The target is an archaeal putative ACR of the YggU family: MEAIMNALIRTGKKKFGLSFDSENELLIIEITENPEKGKANKEIIKELKKFFKSEIELVSGLKSKKKRIKISLPKQEVLNLLNNTN

The starting binder is an antibody Fv: VH: EVQLVESGGGLEQPGGSLRLSCAGSGFSISENAMTWVRQAPGKGLEWVSSINAGDSKTYYADSVKGRFTISRDNSKNTLYLQMNSLRAEDTAVYYCAKIKFIYYGGGNTAILDVWGQGTTVTVSS VL: DIVMTQSPLSLPVTPGEPASISCRSSQSVMNSYGNNNLDWYLQKSGQSPQLLIYLASERFSGVPDRFSGSGSGTDFTLKISRVEAEDVGFYYCMQTLQLPWTFGQGTKLEIK

In silico complex, binder last:
Amino acid sequence: MEAIMNALIRTGKKKFGLSFDSENELLIIEITENPEKGKANKEIIKELKKFFKSEIELVSGLKSKKKRIKISLPKQEVLNLLNNTN
Amino acid sequence: EVQLVESGGGLEQPGGSLRLSCAGSGFSISENAMTWVRQAPGKGLEWVSSINAGDSKTYYADSVKGRFTISRDNSKNTLYLQMNSLRAEDTAVYYCAKIKFIYYGGGNTAILDVWGQGTTVTVSS
Amino acid sequence: DIVMTQSPLSLPVTPGEPASISCRSSQSVMNSYGNNNLDWYLQKSGQSPQLLIYLASERFSGVPDRFSGSGSGTDFTLKISRVEAEDVGFYYCMQTLQLPWTFGQGTKLEIK
């Protein structure tokens, strides 16, 4: 099963960051790379694969800070990983 | 607008029970981890209980284990705290709060980004 | 349990002057990735707490830049570069490294 998540990308950060904006149902993805020539998208895919331990695909928004992202996990498990107490 | 509103506080005798409610609006309680934090009169803040999103695993401070139960009703978008076997030391303002997890530089942290206004529980003879 | 100890407990400040609040933990609140799971909250009179700083030094959205946090491991500081009347209230540090999550006892900031 898979989940499609809306995401907002914020650039110019010191480290990779990921959180969930529950009000707008958005992944908030903070990246270190500049937005040129797919470097931002490559960082997003790499770090999301590391976090979710799953396949990641950018479905839309390849040149936009507003993206749709496919995660090869059930939506409930995606939310569990984003919202659990450690 | 995201809001949390607590209710159900009141005066009880030691050994009594109360159920606190925390109604959410502008977001889904079932999709978020939630917590209760209390503040005794003139004192600081104390974590009481949390419930995970999704798997609904629950956690309790030692001072309330076996007496308090955190739960939620997703159809009503409401978080609960069932408080049994009340003691005078349970007297406090009880806040519910939304937990936001932030993954940063490889690790997670939790912040309490939205709080209700609190409901007062008084336990006295 | 990780015990959080704040000093001072009472902090009268002249408006426009800096303020500094210390928070010490009984054991490290740094996670295995080098992040300090230490937050600062402000509770104004009659209000619920509001987040100021997370991860020891990251300012929460909407928090004025006169607030800053620093420190690592067991020793942390919240600084206000120029205190304003609206900053009056109780300041709490909180660790979220492990359950039970624990708060400092609070520091009352007031205008003298």

The site includes the target's strand and flanking loops from Lys15 to Glu23, a nearby helix bearing Phe51, and the last helix and tail from Gln76 to Asn86. At the start, CDR-H3 pairs with the backbone along the strand, while CDR-H1 and CDR-H2 reach the last helix and tail. Binder residues are marked VH or VL, and unmarked residues belong to the target. Numbering runs sequentially along each chain and follows no antibody scheme. Every verdict on binding comes from a computed assessment of a predicted structure, with nothing measured.

What happens with VH p.Gly54Phe? This CDR-H2 glycine only grazes Gln76 and Asn80. The substitution is predicted to improve binding, and the variant becomes the incumbent, the best design so far and the base for further changes. The ring packs against Gln76, Leu79 and Asn80, and VH Ala53 gains a backbone hydrogen bond to Asn84. Phenylalanine probably covers helix surface that glycine leaves bare.

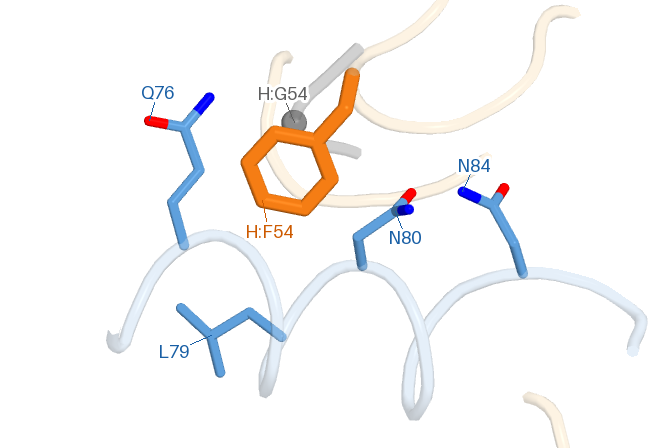
VH p.Gly54Phe beside Gln76, Leu79 and Asn80, with the old residue gray, the new one orange and target residues blue. Dashes in these pictures mark polar contacts in a single prediction; the text counts only contacts that most of the models share.

How does VH p.Phe54Leu compare? It replaces the ring lying against Gln76, Leu79 and Asn80. The change is predicted to impair binding greatly, so phenylalanine stays. Leucine packs only against Asn80, and VH Asn32 loses its hydrogen bond to Ser22. Being hydrophobic seems insufficient without the reach to span this helix face.

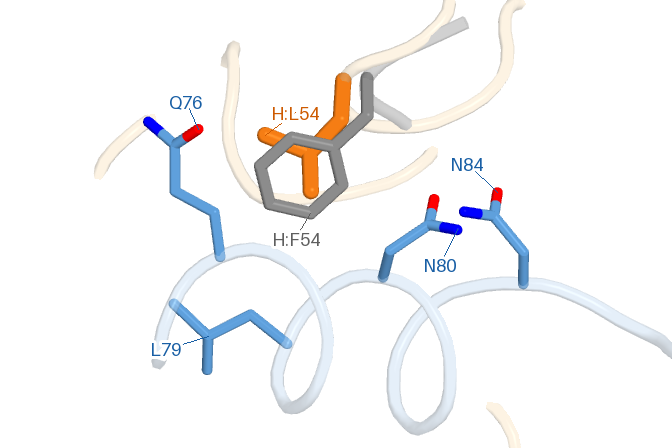
VH p.Phe54Leu beside Gln76, Leu79 and Asn80.

What comes of VH p.Asn32Phe + p.Asn52Lys + p.Asn108Thr? VH Asn32 hydrogen-bonds to Ser22, while the other two asparagines skim the tail. Together the substitutions are predicted to improve binding, and all enter the incumbent. VH Phe32 rests against Phe20, Ser22 and Asn83, whereas VH Lys52 and VH Thr108 make little contact. VH Glu31 regains its starting contact with Leu79, as does VH Lys98 with Ser22. The added aromatic packing is a plausible cause, but its share is not isolated.

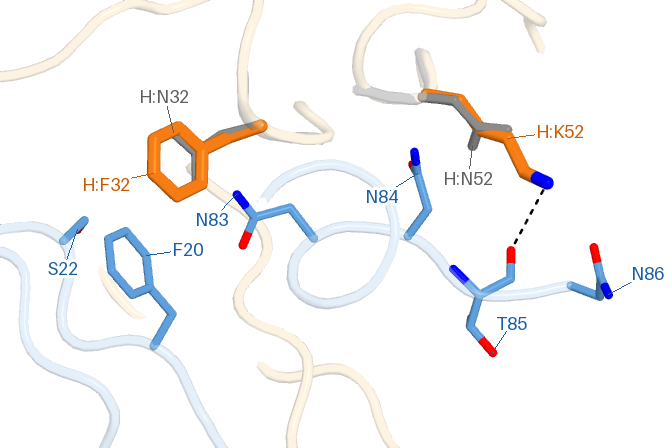
VH p.Asn32Phe + p.Asn52Lys with Phe20, Ser22, Asn83 and Asn84.

What does VH p.Ile102Val do? The isoleucine brushes Leu18 and Ser19. Predicted binding is essentially unchanged, and the incumbent stands. Valine touches the same residues just as lightly, suggesting that the missing methyl group contributes little.

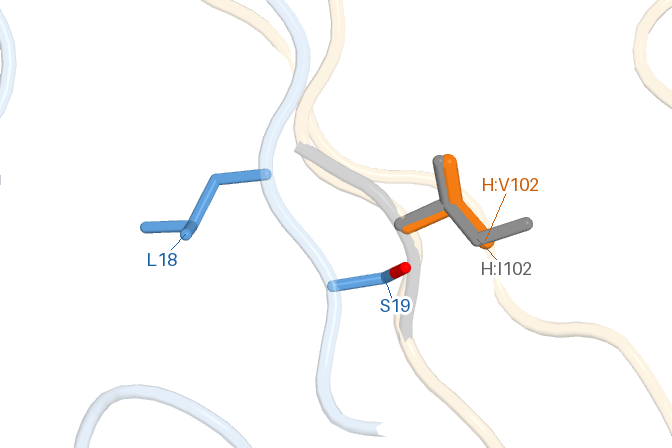
VH p.Ile102Val next to Leu18 and Ser19.

How does VH p.Lys52Ile + p.Phe54Tyr + p.Phe101Tyr + p.Tyr104Gly fare? VH Lys52 skims the tail, VH Phe54 covers the last helix, VH Phe101 lies against Asn83 to Thr85, and VH Tyr104 leans on Lys15. This set is predicted to impair binding severely and is dropped. The variant cannot be placed reliably on the target, so contacts cannot identify the cause.

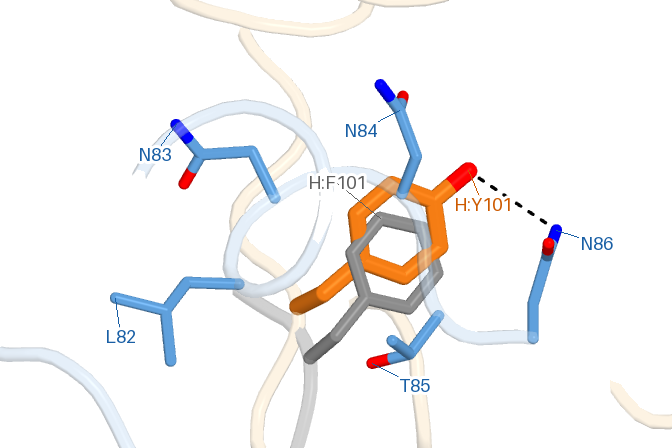
VH p.Phe101Tyr beside the target stretch from Leu82 to Asn86.

What about VH p.Ala53Val + p.Phe54Leu + p.Tyr103Trp? VH Ala53 makes a backbone hydrogen bond to Asn84, and VH Phe54 covers the helix. VH Tyr103 nestles against Phe16, Leu18 and Phe51, pairing its backbone with that of Leu18. The variant is predicted to impair binding sharply and is set aside. No dependable pose emerges. Leucine at VH 54 has already fared badly alone, so the other substitutions cannot be judged.

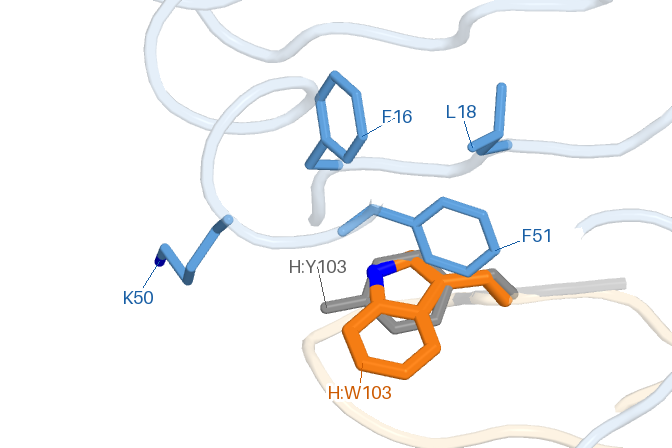
VH p.Tyr103Trp among Phe16, Leu18, Lys50 and Phe51.

And VH p.Phe54Thr + p.Tyr103Trp + p.Tyr104Leu? The outgoing rings contact, respectively, the last helix, the hydrophobic patch around Leu18, and Lys15. Replacing them is predicted to impair binding greatly, leaving the incumbent in place. The modelled pose is uncertain. Threonine may be too short for the helix, or tryptophan too bulky for the patch, but neither idea is tested alone.

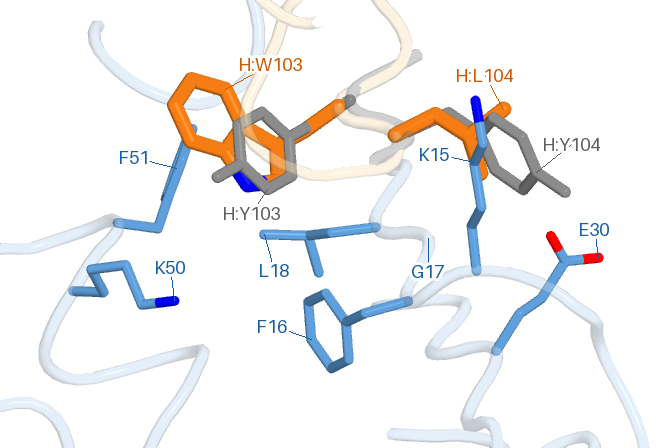
VH p.Tyr103Trp + p.Tyr104Leu with Lys15, Phe16, Leu18 and Phe51.

What follows from VH p.Lys98Arg + p.Ile102Gln + p.Tyr103Val + p.Gly105Ala? VH Lys98 hydrogen-bonds to Ser22, VH Ile102 brushes the strand, VH Tyr103 covers the hydrophobic patch, and VH Gly105 pairs with the backbone of Phe16. The incumbent stays, as the combination is predicted to impair binding severely. With no trustworthy pose, disturbed pairing between CDR-H3 and the strand is only a possible explanation.

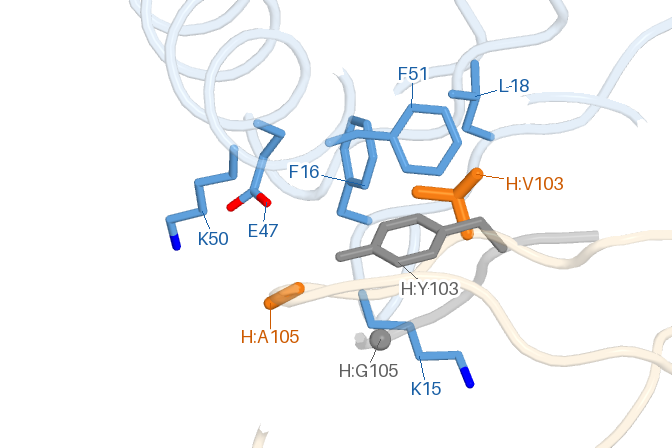
VH p.Tyr103Val + p.Gly105Ala with Lys15, Phe16, Leu18 and Phe51.

Where does VH p.Phe32Arg + p.Lys52Leu + p.Phe54Met lead? VH Phe32 contacts Phe20, Ser22 and Asn83, VH Lys52 skims the tail, and VH Phe54 spans Gln76, Leu79 and Asn80. These changes are predicted to impair binding by a wide margin and are not kept. Arginine misses Phe20, methionine misses Leu79, and leucine just grazes Asn84. VH Glu31 also loses Leu79, and VH Lys98 its bond to Ser22. Uncovering the hydrophobic Phe20 and Leu79 may contribute.

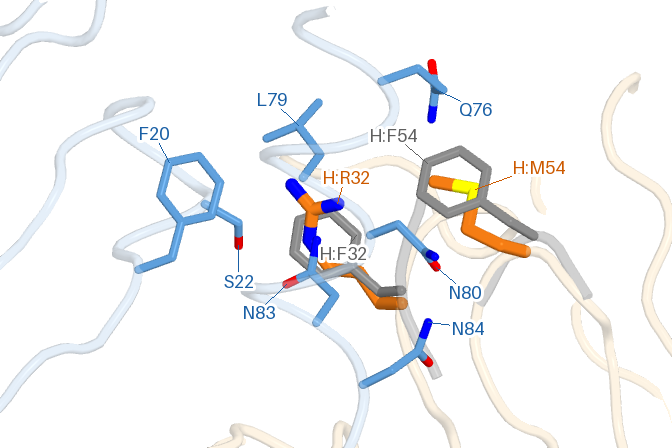
VH p.Phe32Arg + p.Phe54Met with Phe20, Ser22, Gln76, Leu79 and Asn80.

What is the effect of VH p.Ala33Gly + p.Tyr103Phe + p.Tyr104Leu? The alanine lightly touches Asn83 and Asn84, while the tyrosines meet the hydrophobic patch and Lys15. The variant is predicted to impair binding greatly and is discarded. It yields no reliable pose, so the loss of the hydroxyl at VH 103 cannot be separated from the other changes.

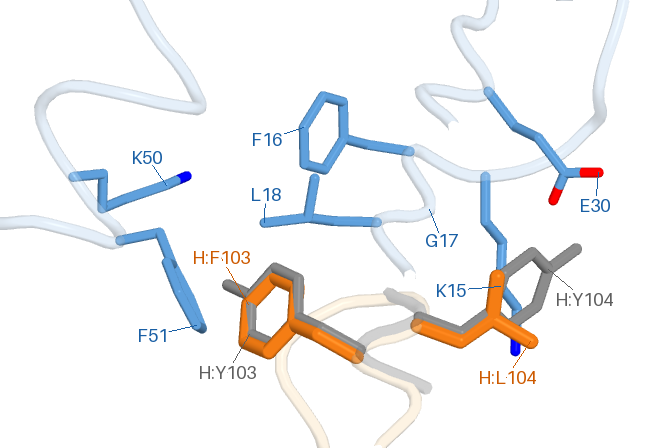
VH p.Tyr103Phe + p.Tyr104Leu near Lys15, Phe16, Leu18 and Phe51.

How does VH p.Ile102Asp + p.Tyr103His + p.Tyr104His + p.Gly105Leu turn out? This stretch runs along Lys15 to Ser19, making backbone hydrogen bonds to Leu18 and Phe16. Rewriting it is predicted to impair binding severely, and the incumbent holds. The variant's placement is too uncertain to read contacts from. Histidine at VH 103 may suit the hydrophobic patch poorly, and leucine may crowd the backbone pairing.

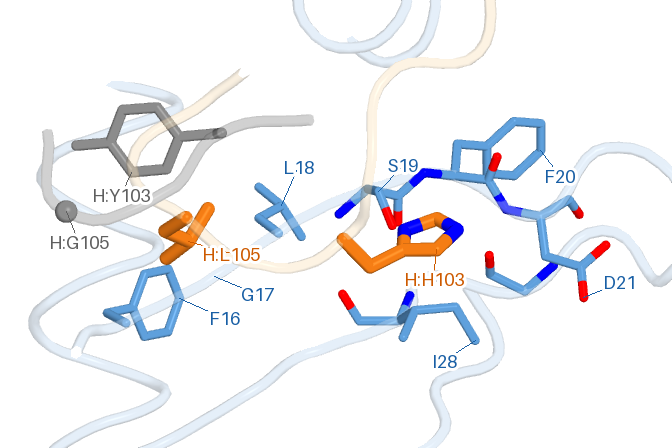
VH p.Tyr103His + p.Gly105Leu, laid onto the incumbent's pose, with Phe16 to Asp21, Leu26 and Ile28.

What about VH p.Tyr103Asn + p.Tyr104Ile + VL p.Gly34Glu? VH Tyr103 contacts Phe16, Leu18 and Phe51, VH Tyr104 leans on Lys15, and VL Gly34 grazes that lysine. The set is predicted to impair binding sharply and is rejected. Asparagine keeps the backbone bond and the packing with Leu18 and Phe51, but loses Phe16. Isoleucine still meets Lys15, while glutamate hardly engages it. VH Lys52 gains packing with Asn84 and VH Thr108 a hydrogen bond to Asn86, yet poorer coverage of the hydrophobic patch may outweigh these gains.

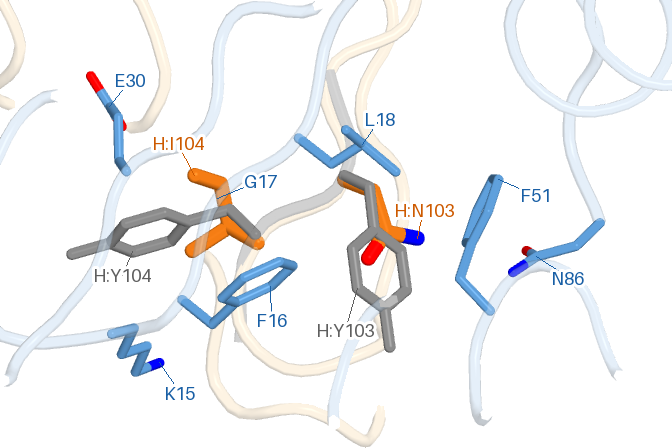
VH p.Tyr103Asn + p.Tyr104Ile with Lys15, Phe16, Leu18 and Phe51.

How does VH p.Phe101Leu + p.Tyr104Glu + VL p.Asn35Gln compare? VH Phe101 lies against Asn83 to Thr85, VH Tyr104 rests on Lys15, and VL Asn35 hydrogen-bonds to Lys15. Predicted to impair binding greatly, the variant goes no further. There is no credible pose to explain why, although the new glutamate might be repelled by nearby Glu30.

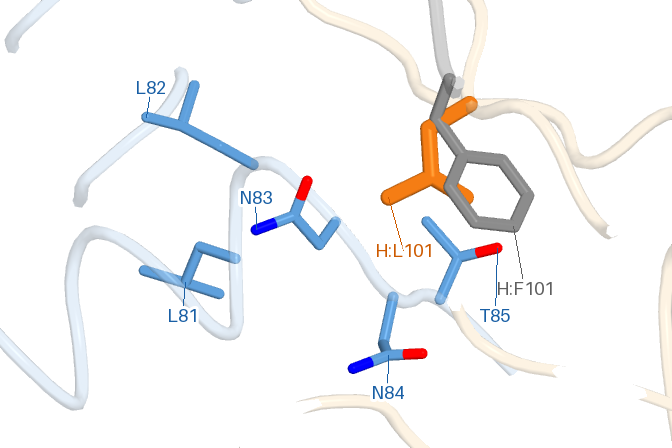
VH p.Phe101Leu beside the target stretch from Leu81 to Thr85.

What happens with VH p.Ser28Thr + p.Thr58Ala + p.Tyr104Arg + VL p.Asn31Asp? Of the outgoing residues, only VH Tyr104 has a steady target contact, with Lys15. The combination is predicted to improve binding and becomes the incumbent. Arginine preserves the packing against Lys15 and adds a salt bridge to Glu30. VH Lys52 now packs against Asn84, and both VH Thr108 and the backbone of VH Gly106 hydrogen-bond to Asn86. The other new residues make no steady contact, so the salt bridge is an appealing explanation, though no variant isolates it.

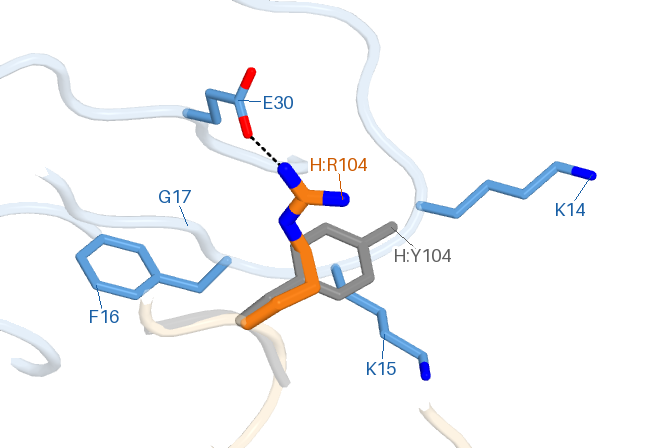
VH p.Tyr104Arg with Lys14 to Gly17 and Glu30.

What does VH p.Phe101Ala do? The ring lies against Asn83, Asn84 and Thr85. Its removal is predicted to leave binding about the same, and the incumbent keeps phenylalanine. Alanine retains only Asn83, and the hydrogen bonds to Asn86 disappear, while VH Thr108 settles against Thr85. The tail may be adaptable enough that these particular contacts matter little.

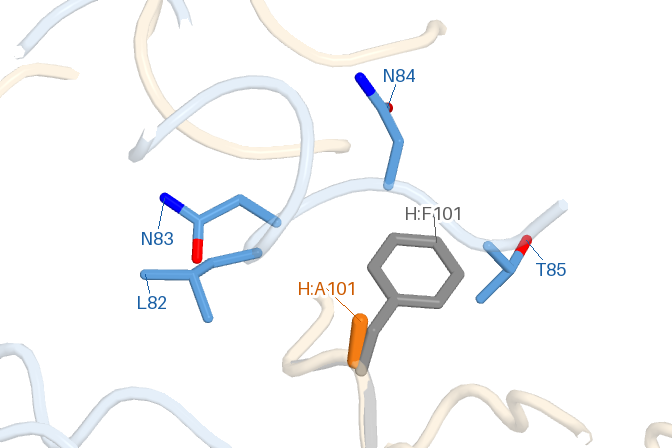
VH p.Phe101Ala beside Leu82, Asn83, Asn84 and Thr85.

And VH p.Phe32Leu? This ring packs against Phe20, Ser22 and Asn83. Predicted binding hardly moves, and the substitution is not adopted. Leucine loses Phe20 and merely brushes the others. The ring's packing therefore seems dispensable here, which cautions against crediting it for the earlier joint gain.

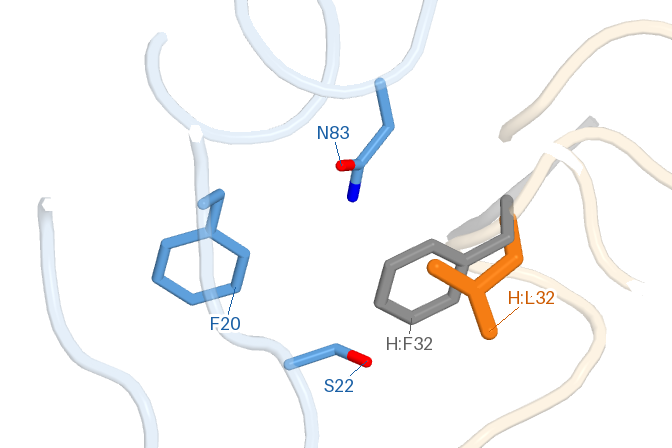
VH p.Phe32Leu next to Phe20, Ser22 and Asn83.

What comes of VH p.Lys52Leu + p.Gly105Met + VL p.Gly34Asn + p.Asn35Gln? VH Lys52 rests on Asn84, and VH Gly105 pairs with the Phe16 backbone. VL Gly34 grazes Lys15, to which VL Asn35 hydrogen-bonds. The changes are predicted to impair binding severely, so the incumbent remains. No reliable pose is found. Crowding by methionine and a disturbed bond to Lys15 are both possible.

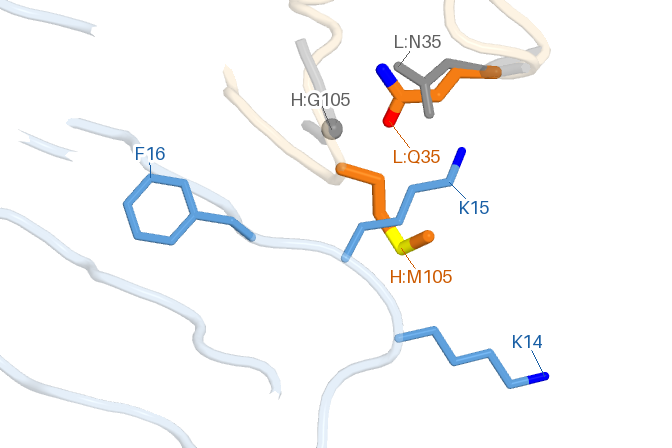
VH p.Gly105Met + VL p.Asn35Gln, laid onto the incumbent's pose, with Lys14, Lys15 and Phe16.

How does VH p.Gly105Ser fare? The glycine shares a backbone hydrogen bond with Phe16. Serine is predicted to impair binding, and glycine stays. The backbone bond is lost, leaving only light contact with Lys15 and Phe16. VH Arg104 loses its packing against Lys15 and VL Tyr33 its backbone hydrogen bond to that residue, although VH Thr108 gains Thr85. Even a small side chain seems to hinder the close approach or backbone shape that glycine allows.

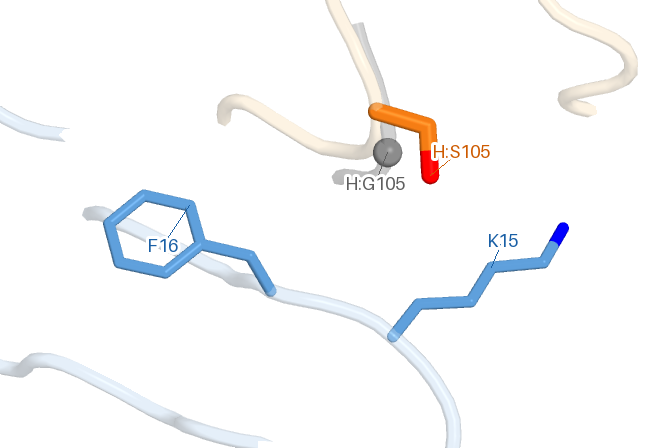
VH p.Gly105Ser beside Lys15 and Phe16.

The best design overall carries VH p.Ser28Thr + p.Asn32Phe + p.Asn52Lys + p.Gly54Phe + p.Thr58Ala + p.Tyr104Arg + p.Asn108Thr + VL p.Asn31Asp. Its interface is modelled with confidence, and it is predicted to bind far better than the starting Fv.

Its sequence is: VH: EVQLVESGGGLEQPGGSLRLSCAGSGFTISEFAMTWVRQAPGKGLEWVSSIKAFDSKAYYADSVKGRFTISRDNSKNTLYLQMNSLRAEDTAVYYCAKIKFIYRGGGTTAILDVWGQGTTVTVSS VL: DIVMTQSPLSLPVTPGEPASISCRSSQSVMDSYGNNNLDWYLQKSGQSPQLLIYLASERFSGVPDRFSGSGSGTDFTLKISRVEAEDVGFYYCMQTLQLPWTFGQGTKLEIK

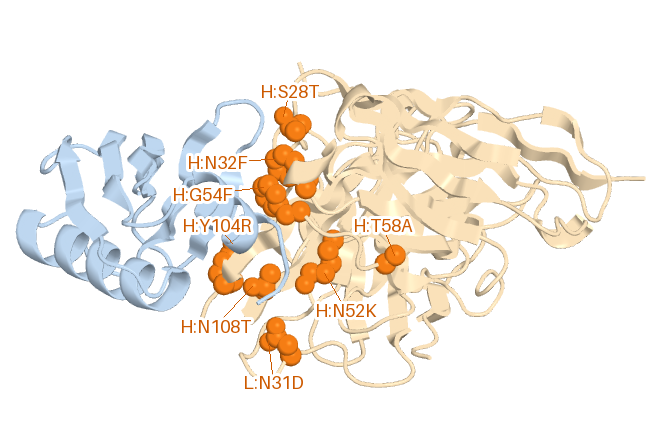
The whole final complex, with the target pale blue, the binder pale orange and side chains that differ from the start as orange spheres.

What does this target want from a binder? The predictions most clearly favor phenylalanine at VH 54, spanning Gln76, Leu79 and Asn80, and glycine at VH 105, pairing with the Phe16 backbone. Single substitutions support both. They also favor tyrosine at VH 103 against Phe16, Leu18 and Phe51, and arginine at VH 104, long enough to lie along Lys15 and positively charged to meet Glu30. Those preferences rest on combined changes, as does the case for keeping the hydrogen bonds from VH Lys98 to Ser22 and from VL Asn35 to Lys15.

Leucine at VH 32, alanine at VH 101 and valine at VH 102 are each tolerated, so a visible contact need not be an important one. The predictions argue against leucine at VH 54, against adding a side chain at VH 105 and, less directly, against replacing VH Tyr103, since every variant lacking it is predicted to bind far worse.